# Side-chain changes in a nanobody against a YolD-like protein

The target, a YolD-like family protein from Flavobacteriales: MQEVVKTKPQIIEKELIPQLKFPKELSHVQQEGLMEKLIEATKLGNIDHVKVAIVFEDSEGVKQVETTIWAAGLNYICLKGGMWLPIANIIKIETL

The starting nanobody: EVQLVESGGGLVQAGGSLRLSCVASGIISSLNFMAWYRQPPGNERDWVATIAGGRTYYADSVKGRFTVSRDNAKNTLYLQMNSLEPEDTATYYCWDADAGIWGQGTLVTVSS

Modelled complex:
Amino acid sequence: MQEVVKTKPQIIEKELIPQLKFPKELSHVQQEGLMEKLIEATKLGNIDHVKVAIVFEDSEGVKQVETTIWAAGLNYICLKGGMWLPIANIIKIETL
Amino acid sequence: EVQLVESGGGLVQAGGSLRLSCVASGIISSLNFMAWYRQPPGNERDWVATIAGGRTYYADSVKGRFTVSRDNAKNTLYLQMNSLEPEDTATYYCWDADAGIWGQGTLVTVSS
Repeated sequence: MQEVVKTKPQIIEKELIPQLKFPKELSHVQQEGLMEKLIEATKLGNIDHVKVAIVFEDSEGVKQVETTIWAAGLNYICLKGGMWLPIANIIKIETL
Repeated sequence: EVQLVESGGGLVQAGGSLRLSCVASGIISSLNFMAWYRQPPGNERDWVATIAGGRTYYADSVKGRFTVSRDNAKNTLYLQMNSLEPEDTATYYCWDADAGIWGQGTLVTVSS
């Protein structure tokens, strides 16, 4: 059974994302309705420039970035500044 | 899988224009989540522009001069570059986020 995130994730700058390695299997439970929440956050980000906290897992553990989502595709989201984050590794998103 | 081939680079004088093409072949890309990057000589690869979810986004250094467009019938992403400056000299790469692949790049040299 995958673990639920219990502690505050390590907050990093989104510009570090290209340096990260992502495992193929998530070891934490993904938030229910994640895709719907990503789509809604994308709309709010483009219309009102709303930032969200995006909690995800890389090869080192659980991390968080705080930014605007520009687009949500099938496999990746695009963040403000042109960074791409794999949806398979996203644990949850939260409003700030 | 998708393969990306950039073309249209070359030598151009400052103030000139070029249009770069990125042709997707193999498994047909939707062209919905793509970006242009550039690598100036001796420097790291920098983000230039993104087309994603029906929207376009540009780095501040190229806003108003560069335009991204696509032609789905030709499986081609374009980068129209106007008012070119010597600082635009770089190898330009396209990126397809859904396929997770880069093209091989096309060199743009802008002479003063």

The site centers on the target's strand residues W70, A71, A72, G82 and W84, bordered by loops and by N46 in a helix. Binder F33, T50, W95 and A97 gather around W84, while framework Y37 and W47 meet G82, and R55 and Y57 reach N46. Numbering is sequential along each chain, with no antibody scheme applied.

All structures and binding outcomes here are computer predictions, not measurements. Each variant changes the current lead, initially the starting nanobody, and is compared with it.

1. D98Y replaces a CDR3 aspartate that grazes target L74 and N75. The predicted effect is strongly negative. The model cannot place the variant reliably, perhaps because this loop, as it stands, accommodates a ring poorly.

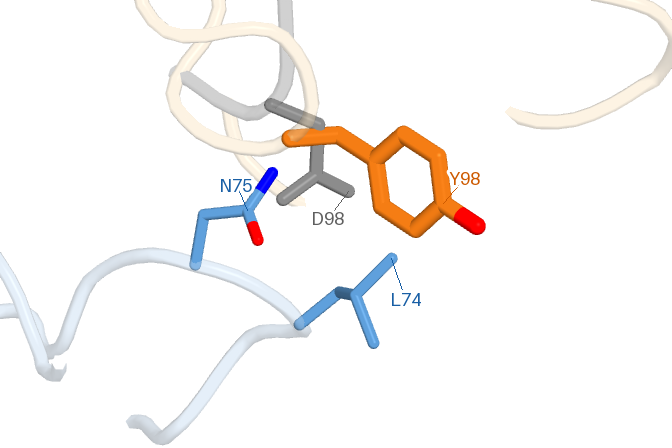
D98Y beside target L74 and N75, with the old side chain gray, the new one orange and target residues blue. The close-ups each come from a single predicted structure, whose polar contacts are dashed; only those that persist from model to model count as bonds in the text.

2. A52Y and Y57F both alter CDR2. A52 brushes target A71, while Y57 rests on W70 and hydrogen-bonds to its backbone and to N46. The pair ranks far worse, with no dependable binding mode. Added bulk at 52 or the missing hydroxyl at 57 could be responsible.

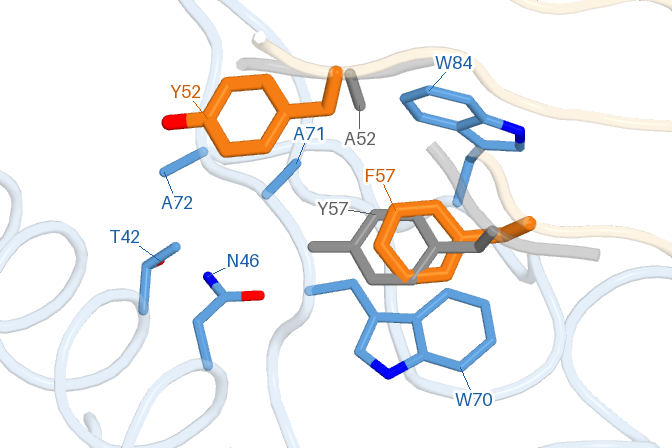
A52Y and Y57F with target T42, N46, W70, A71, A72 and W84.

3. G53T adds a side chain to a CDR2 position with no lasting hold on the target. The ranking is essentially unchanged. Threonine also stays clear of the interface, and the glycine is kept.

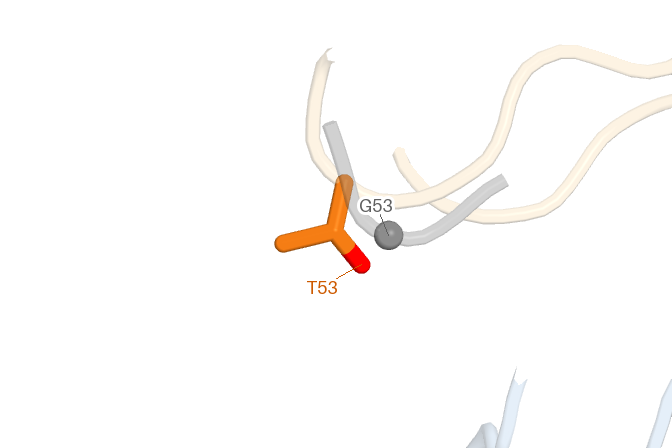
G53T, with no target residue near enough to draw.

4. A52F with Y57F again enlarges the alanine near target A71 and removes the hydroxyl from the tyrosine on W70. This is a poorer predicted binder, and its placement is uncertain. Crowding and lost hydrogen bonding remain inseparable explanations.

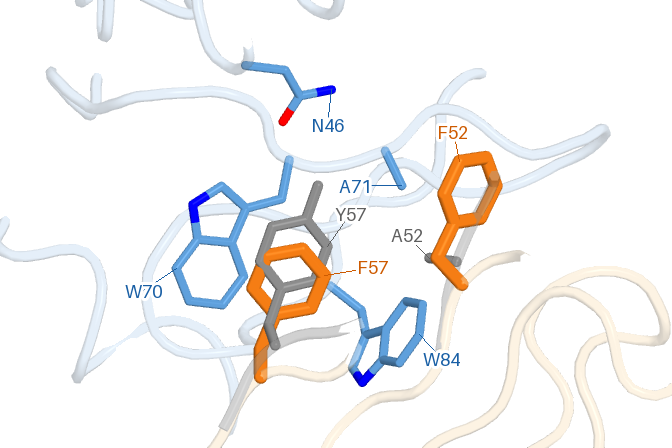
A52F and Y57F with target N46, W70, A71 and W84.

5. Y57L, on its own, exchanges the tyrosine bonded to target N46 and W70 for an aliphatic residue. It ranks worse and finds no clear docking position. Leucine probably still takes up room while offering no side-chain hydrogen bonds.

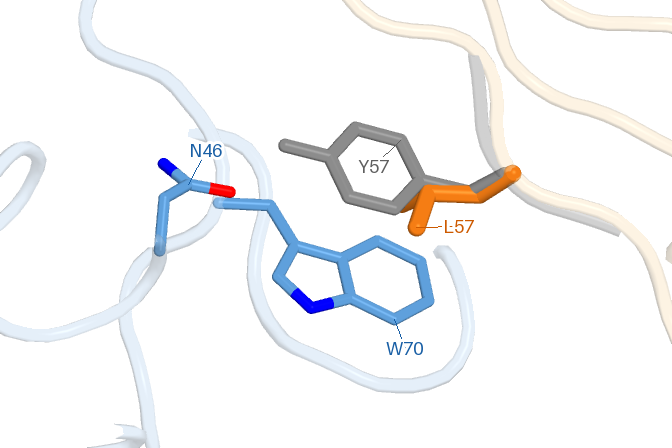
Y57L near target N46 and W70, with the variant overlaid on the earlier pose.

6. A97R puts a long, charged side chain where a CDR3 methyl lies against target W84. The change is expected to reduce affinity sharply. No reliable complex emerges, suggesting that arginine is hard to fit into this largely nonpolar spot.

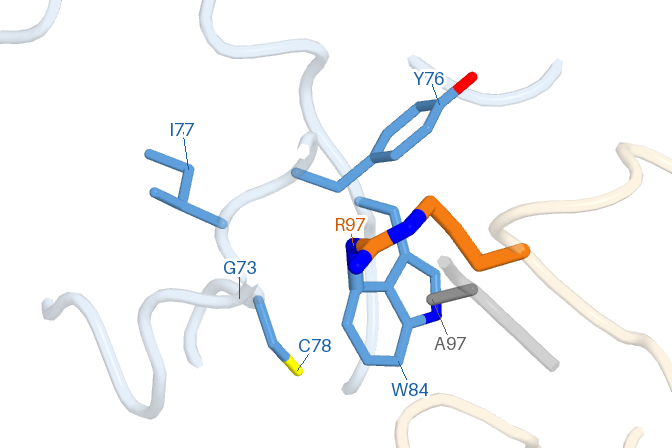
A97R with target G73, Y76, I77, C78 and W84.

7. G54E and Y57G add an acid at a noncontacting CDR2 position and remove the ring that engages target N46 and W70. The predicted effect is strongly positive, and this becomes the current lead. E54 stays off the target, and G57 only skims W70, G81 and G82. The larger differences lie elsewhere: binder E44 forms a salt bridge with K21, and binder W47 leaves W70 for P18 and M83. Binder F33 loses A72, and Y37 loses its bond to G82. Removing the ring plausibly lets the framework settle differently, though E54 may contribute.

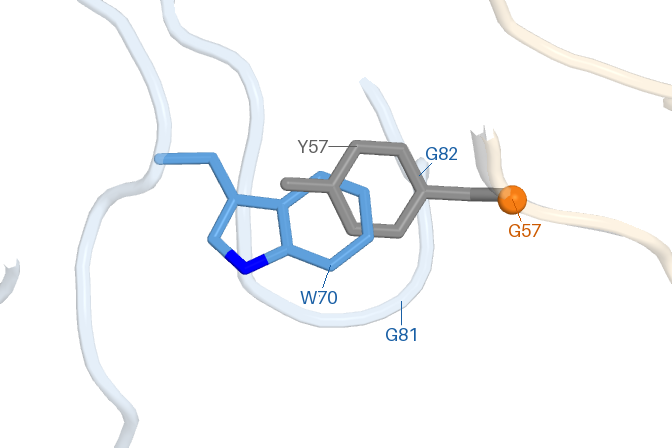
Y57G with target W70, G81 and G82, the old binder overlaid on the new pose.

8. G57Y restores the tyrosine where glycine skims target W70, G81 and G82, and A97P replaces the alanine on W84. The combination is computed to be unfavorable. Y57 recovers its hydrogen bonds and P97 touches Y76 and W84, but the pose shifts. Binder Y37 bonds to W84, W47 returns to W70 from P18 and M83, and the E44 salt bridge disappears. Tyrosine seems to impose the earlier arrangement, although proline's part is unresolved.

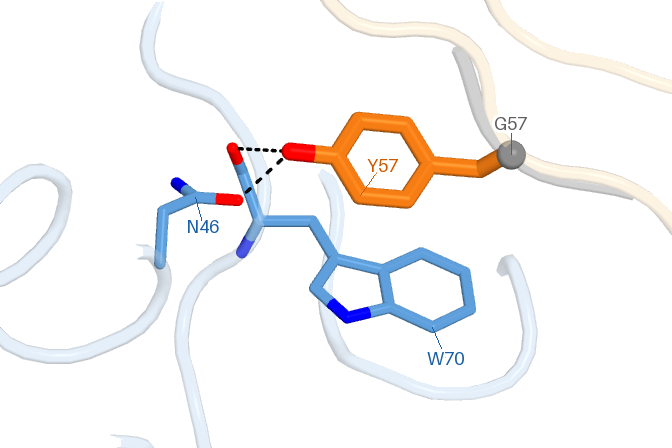
G57Y with target N46 and W70, the old binder overlaid on the new pose.

9. G57V and A97G add a branched side chain near target G81 and G82 and remove the methyl against W84. The variant ranks far worse and cannot be docked with confidence. Valine may obstruct the close approach, or glycine may loosen CDR3.

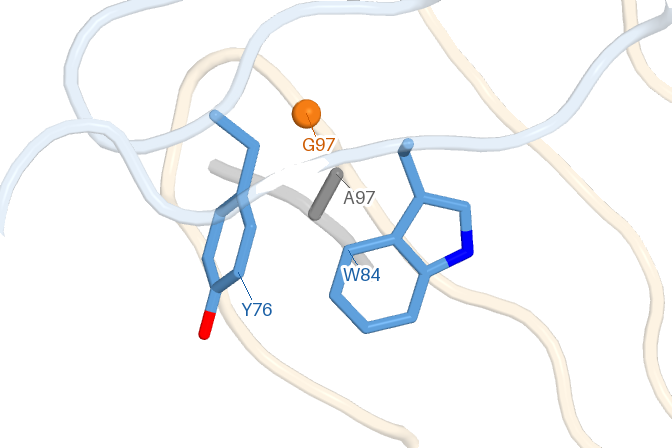
A97G with target Y76 and W84.

10. D98Y is now paired with G100D. In the current lead, D98 hydrogen-bonds to the backbone of target L74 and, through its own backbone, to N75, while G100 makes no regular contact. The pair is expected to enhance affinity and is carried forward. Y98 lightly meets G73 and L74, and D100 takes over hydrogen bonding to N75. The contrast with variant 1 suggests that tyrosine depends on its context, whether the new aspartate, the altered framework contacts or both.

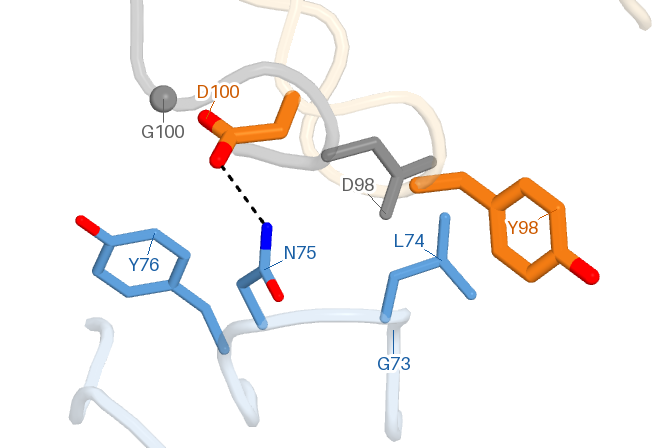
D98Y and G100D with target G73, L74, N75 and Y76.

11. A35T enlarges a CDR1 alanine at the edge of target W84. The result is a much poorer predicted binder, even though threonine gains a hydrogen bond to W84. The contacts do not explain the loss; a branched residue may simply fit badly here.

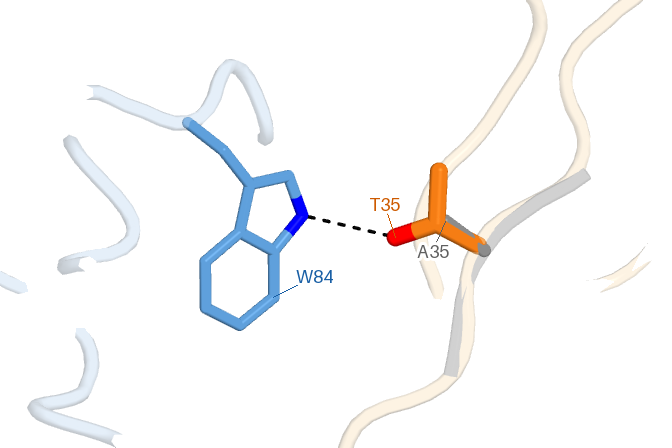
A35T beside target W84.

12. T50V swaps hydroxyl for methyl in a CDR2 threonine that lies against target G82 and W84, hydrogen-bonding to the former's backbone and to the latter. It is computed to be highly unfavorable, and the binding mode becomes uncertain. Since valine is nearly the same shape, the hydroxyl is very likely what matters.

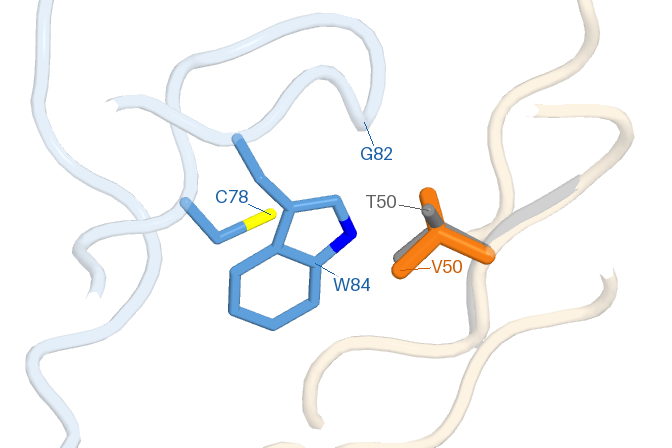
T50V with target C78, G82 and W84, the variant overlaid on the earlier pose.

13. T56F and A97L enlarge a CDR2 residue that brushes target W70 and the alanine on W84. The predicted effect is negative. F56 remains peripheral, L97 spreads across G73, Y76 and W84, and binder A52 gains W70. The added contacts do not account for the decline, and either change could cause it.

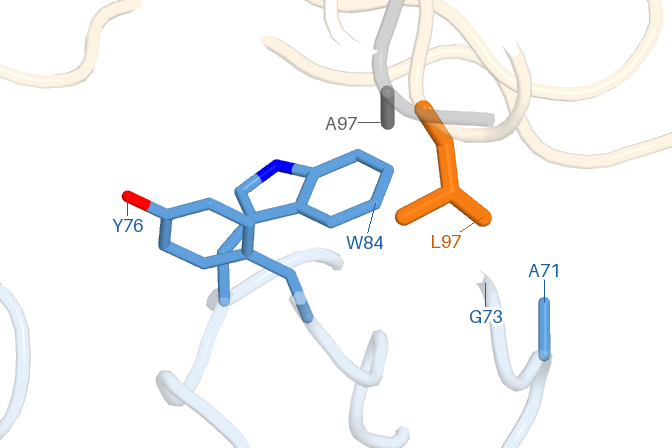
A97L with target A71, G73, Y76 and W84.

14. R55Y replaces an arginine that lies along target W70 and hydrogen-bonds to N46, while G57N fills the space near G81 and G82. Together they rank far worse, leaving no trustworthy pose. Tyrosine may lack arginine's flexible reach, and asparagine may crowd position 57.

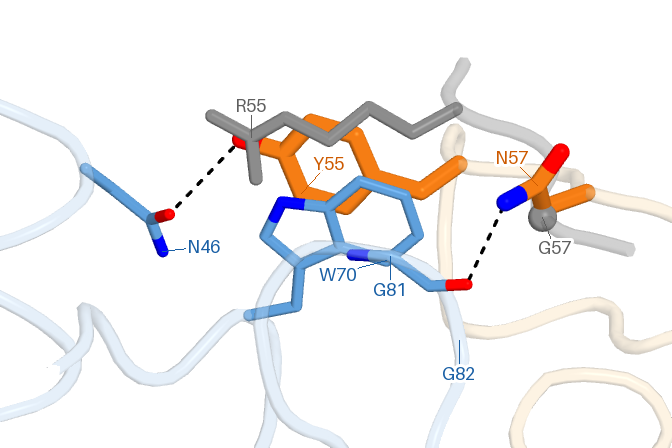
R55Y and G57N with target N46, W70, G81 and G82.

15. F33Q turns a CDR1 ring resting on target A71 into a flexible amide. This is a better predicted binder and becomes the current lead. Q33 touches both A71 and W84. Binder A52 now meets C78, Y98 settles against L74, and D100 trades its N75 bond for contact with Y76. The slimmer side chain may let the neighboring loops seat more closely.

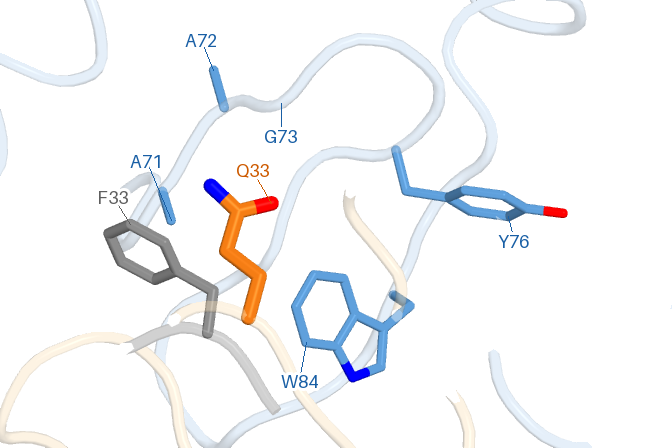
F33Q with target A71, A72, G73, Y76 and W84.

16. D100F substitutes an aromatic ring for the aspartate against target Y76. Predicted affinity falls steeply. F100 still touches Y76, but binder Y98 loses G73 and L74, and A52 loses C78. The ring apparently disturbs the fit well beyond its own position.

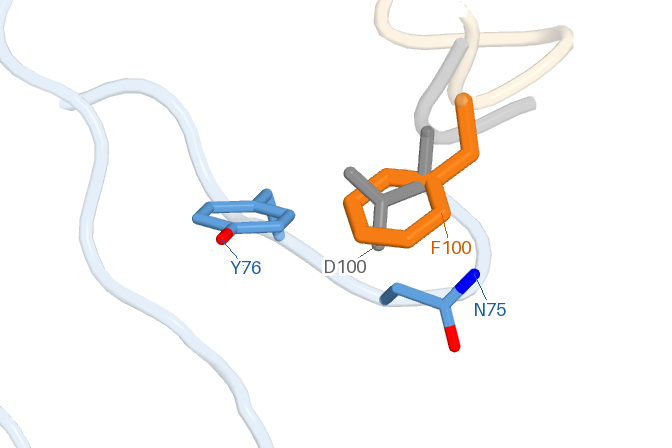
D100F with target N75 and Y76.

17. M34W and A52M enlarge a CDR1 residue that just reaches target W84 and the alanine on C78. The variant ranks worse. M52 extends over W70, A71, C78 and W84, and binder W47 bonds to the G82 backbone, while W34 has no persistent target contact. Tryptophan could strain the nanobody's core, but methionine cannot be cleared of blame.

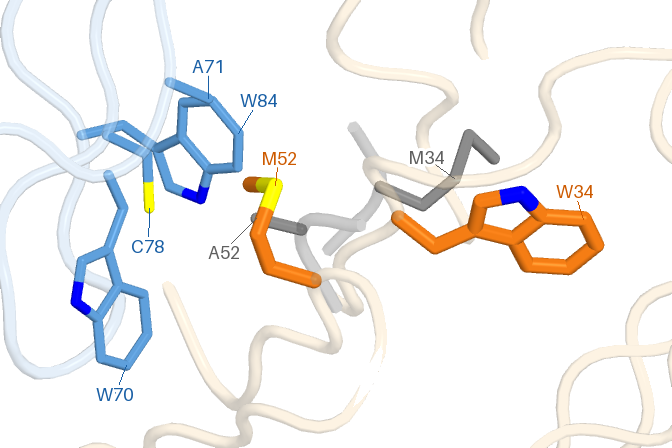
A52M and M34W with target W70, A71, C78 and W84.

18. T56A trims the threonine on the fringe of target W70. The predicted effect is neutral. Alanine keeps the same glancing contact, suggesting that the hydroxyl contributes little, and the current lead stands.

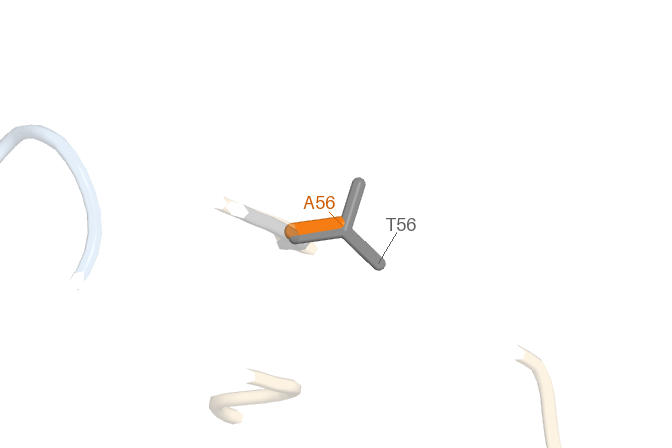
T56A, with no target residue near enough to draw.

19. T50H and A97S replace the threonine bonded to target G82 and W84 and the alanine against W84. The pair is computed to be very unfavorable, with no well-defined complex. Histidine probably cannot reproduce threonine's compact bonding geometry, though serine's polarity may also hurt.

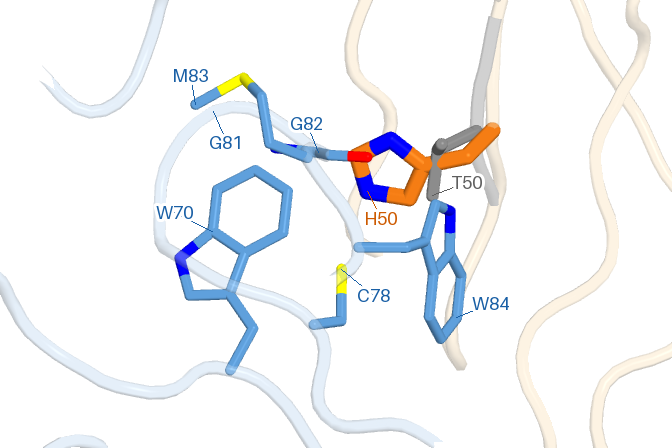
T50H with target W70, C78, G81, G82, M83 and W84, the variant overlaid on the earlier pose.

The best design overall is variant 15, which carries F33Q, G54E, Y57G, D98Y and G100D. It ranks far better than the start, and its interface is predicted with confidence.

Its sequence: EVQLVESGGGLVQAGGSLRLSCVASGIISSLNQMAWYRQPPGNERDWVATIAGERTGYADSVKGRFTVSRDNAKNTLYLQMNSLEPEDTATYYCWDAYADIWGQGTLVTVSS

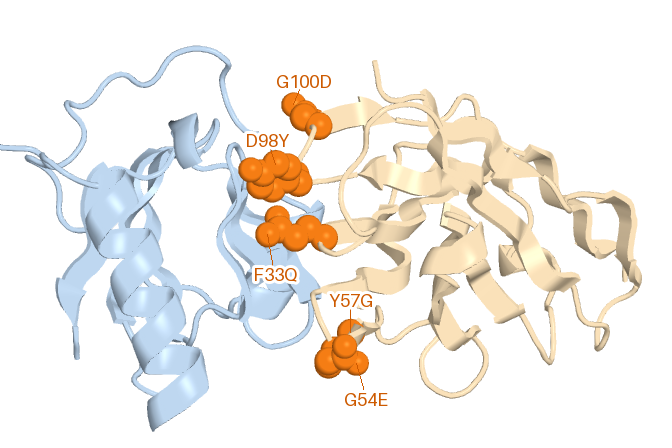
The final complex, with the target pale blue, the binder pale orange and side chains that differ from the start as orange spheres.

The predictions favor a close fit around target W84. Binder position 50 needs threonine's small, hydrogen-bonding side chain for G82 and W84, with W95, A97 and Q33 completing the surroundings. Glutamine outranks phenylalanine at 33, and alanine is preferred to threonine at 35. No variant replacing A52 or A97 improves the ranking, though most carry a second change.

Around that center, the favored arrangement has glycine at binder 57, accompanied by E54. Framework W47 lies on target P18, G82 and M83, E44 pairs with K21, and R55 spans N46 and W70. In CDR3, Y98 and D100 are favored as a pair against target G73, L74 and Y76. Positions 53 and 56 tolerate the small changes tried.

The predictions argue against losing the hydroxyl at 50, refilling 57, or placing arginine at 97 or phenylalanine at 100. Extra contacts alone are a poor guide here, since several variants gain them and still rank lower.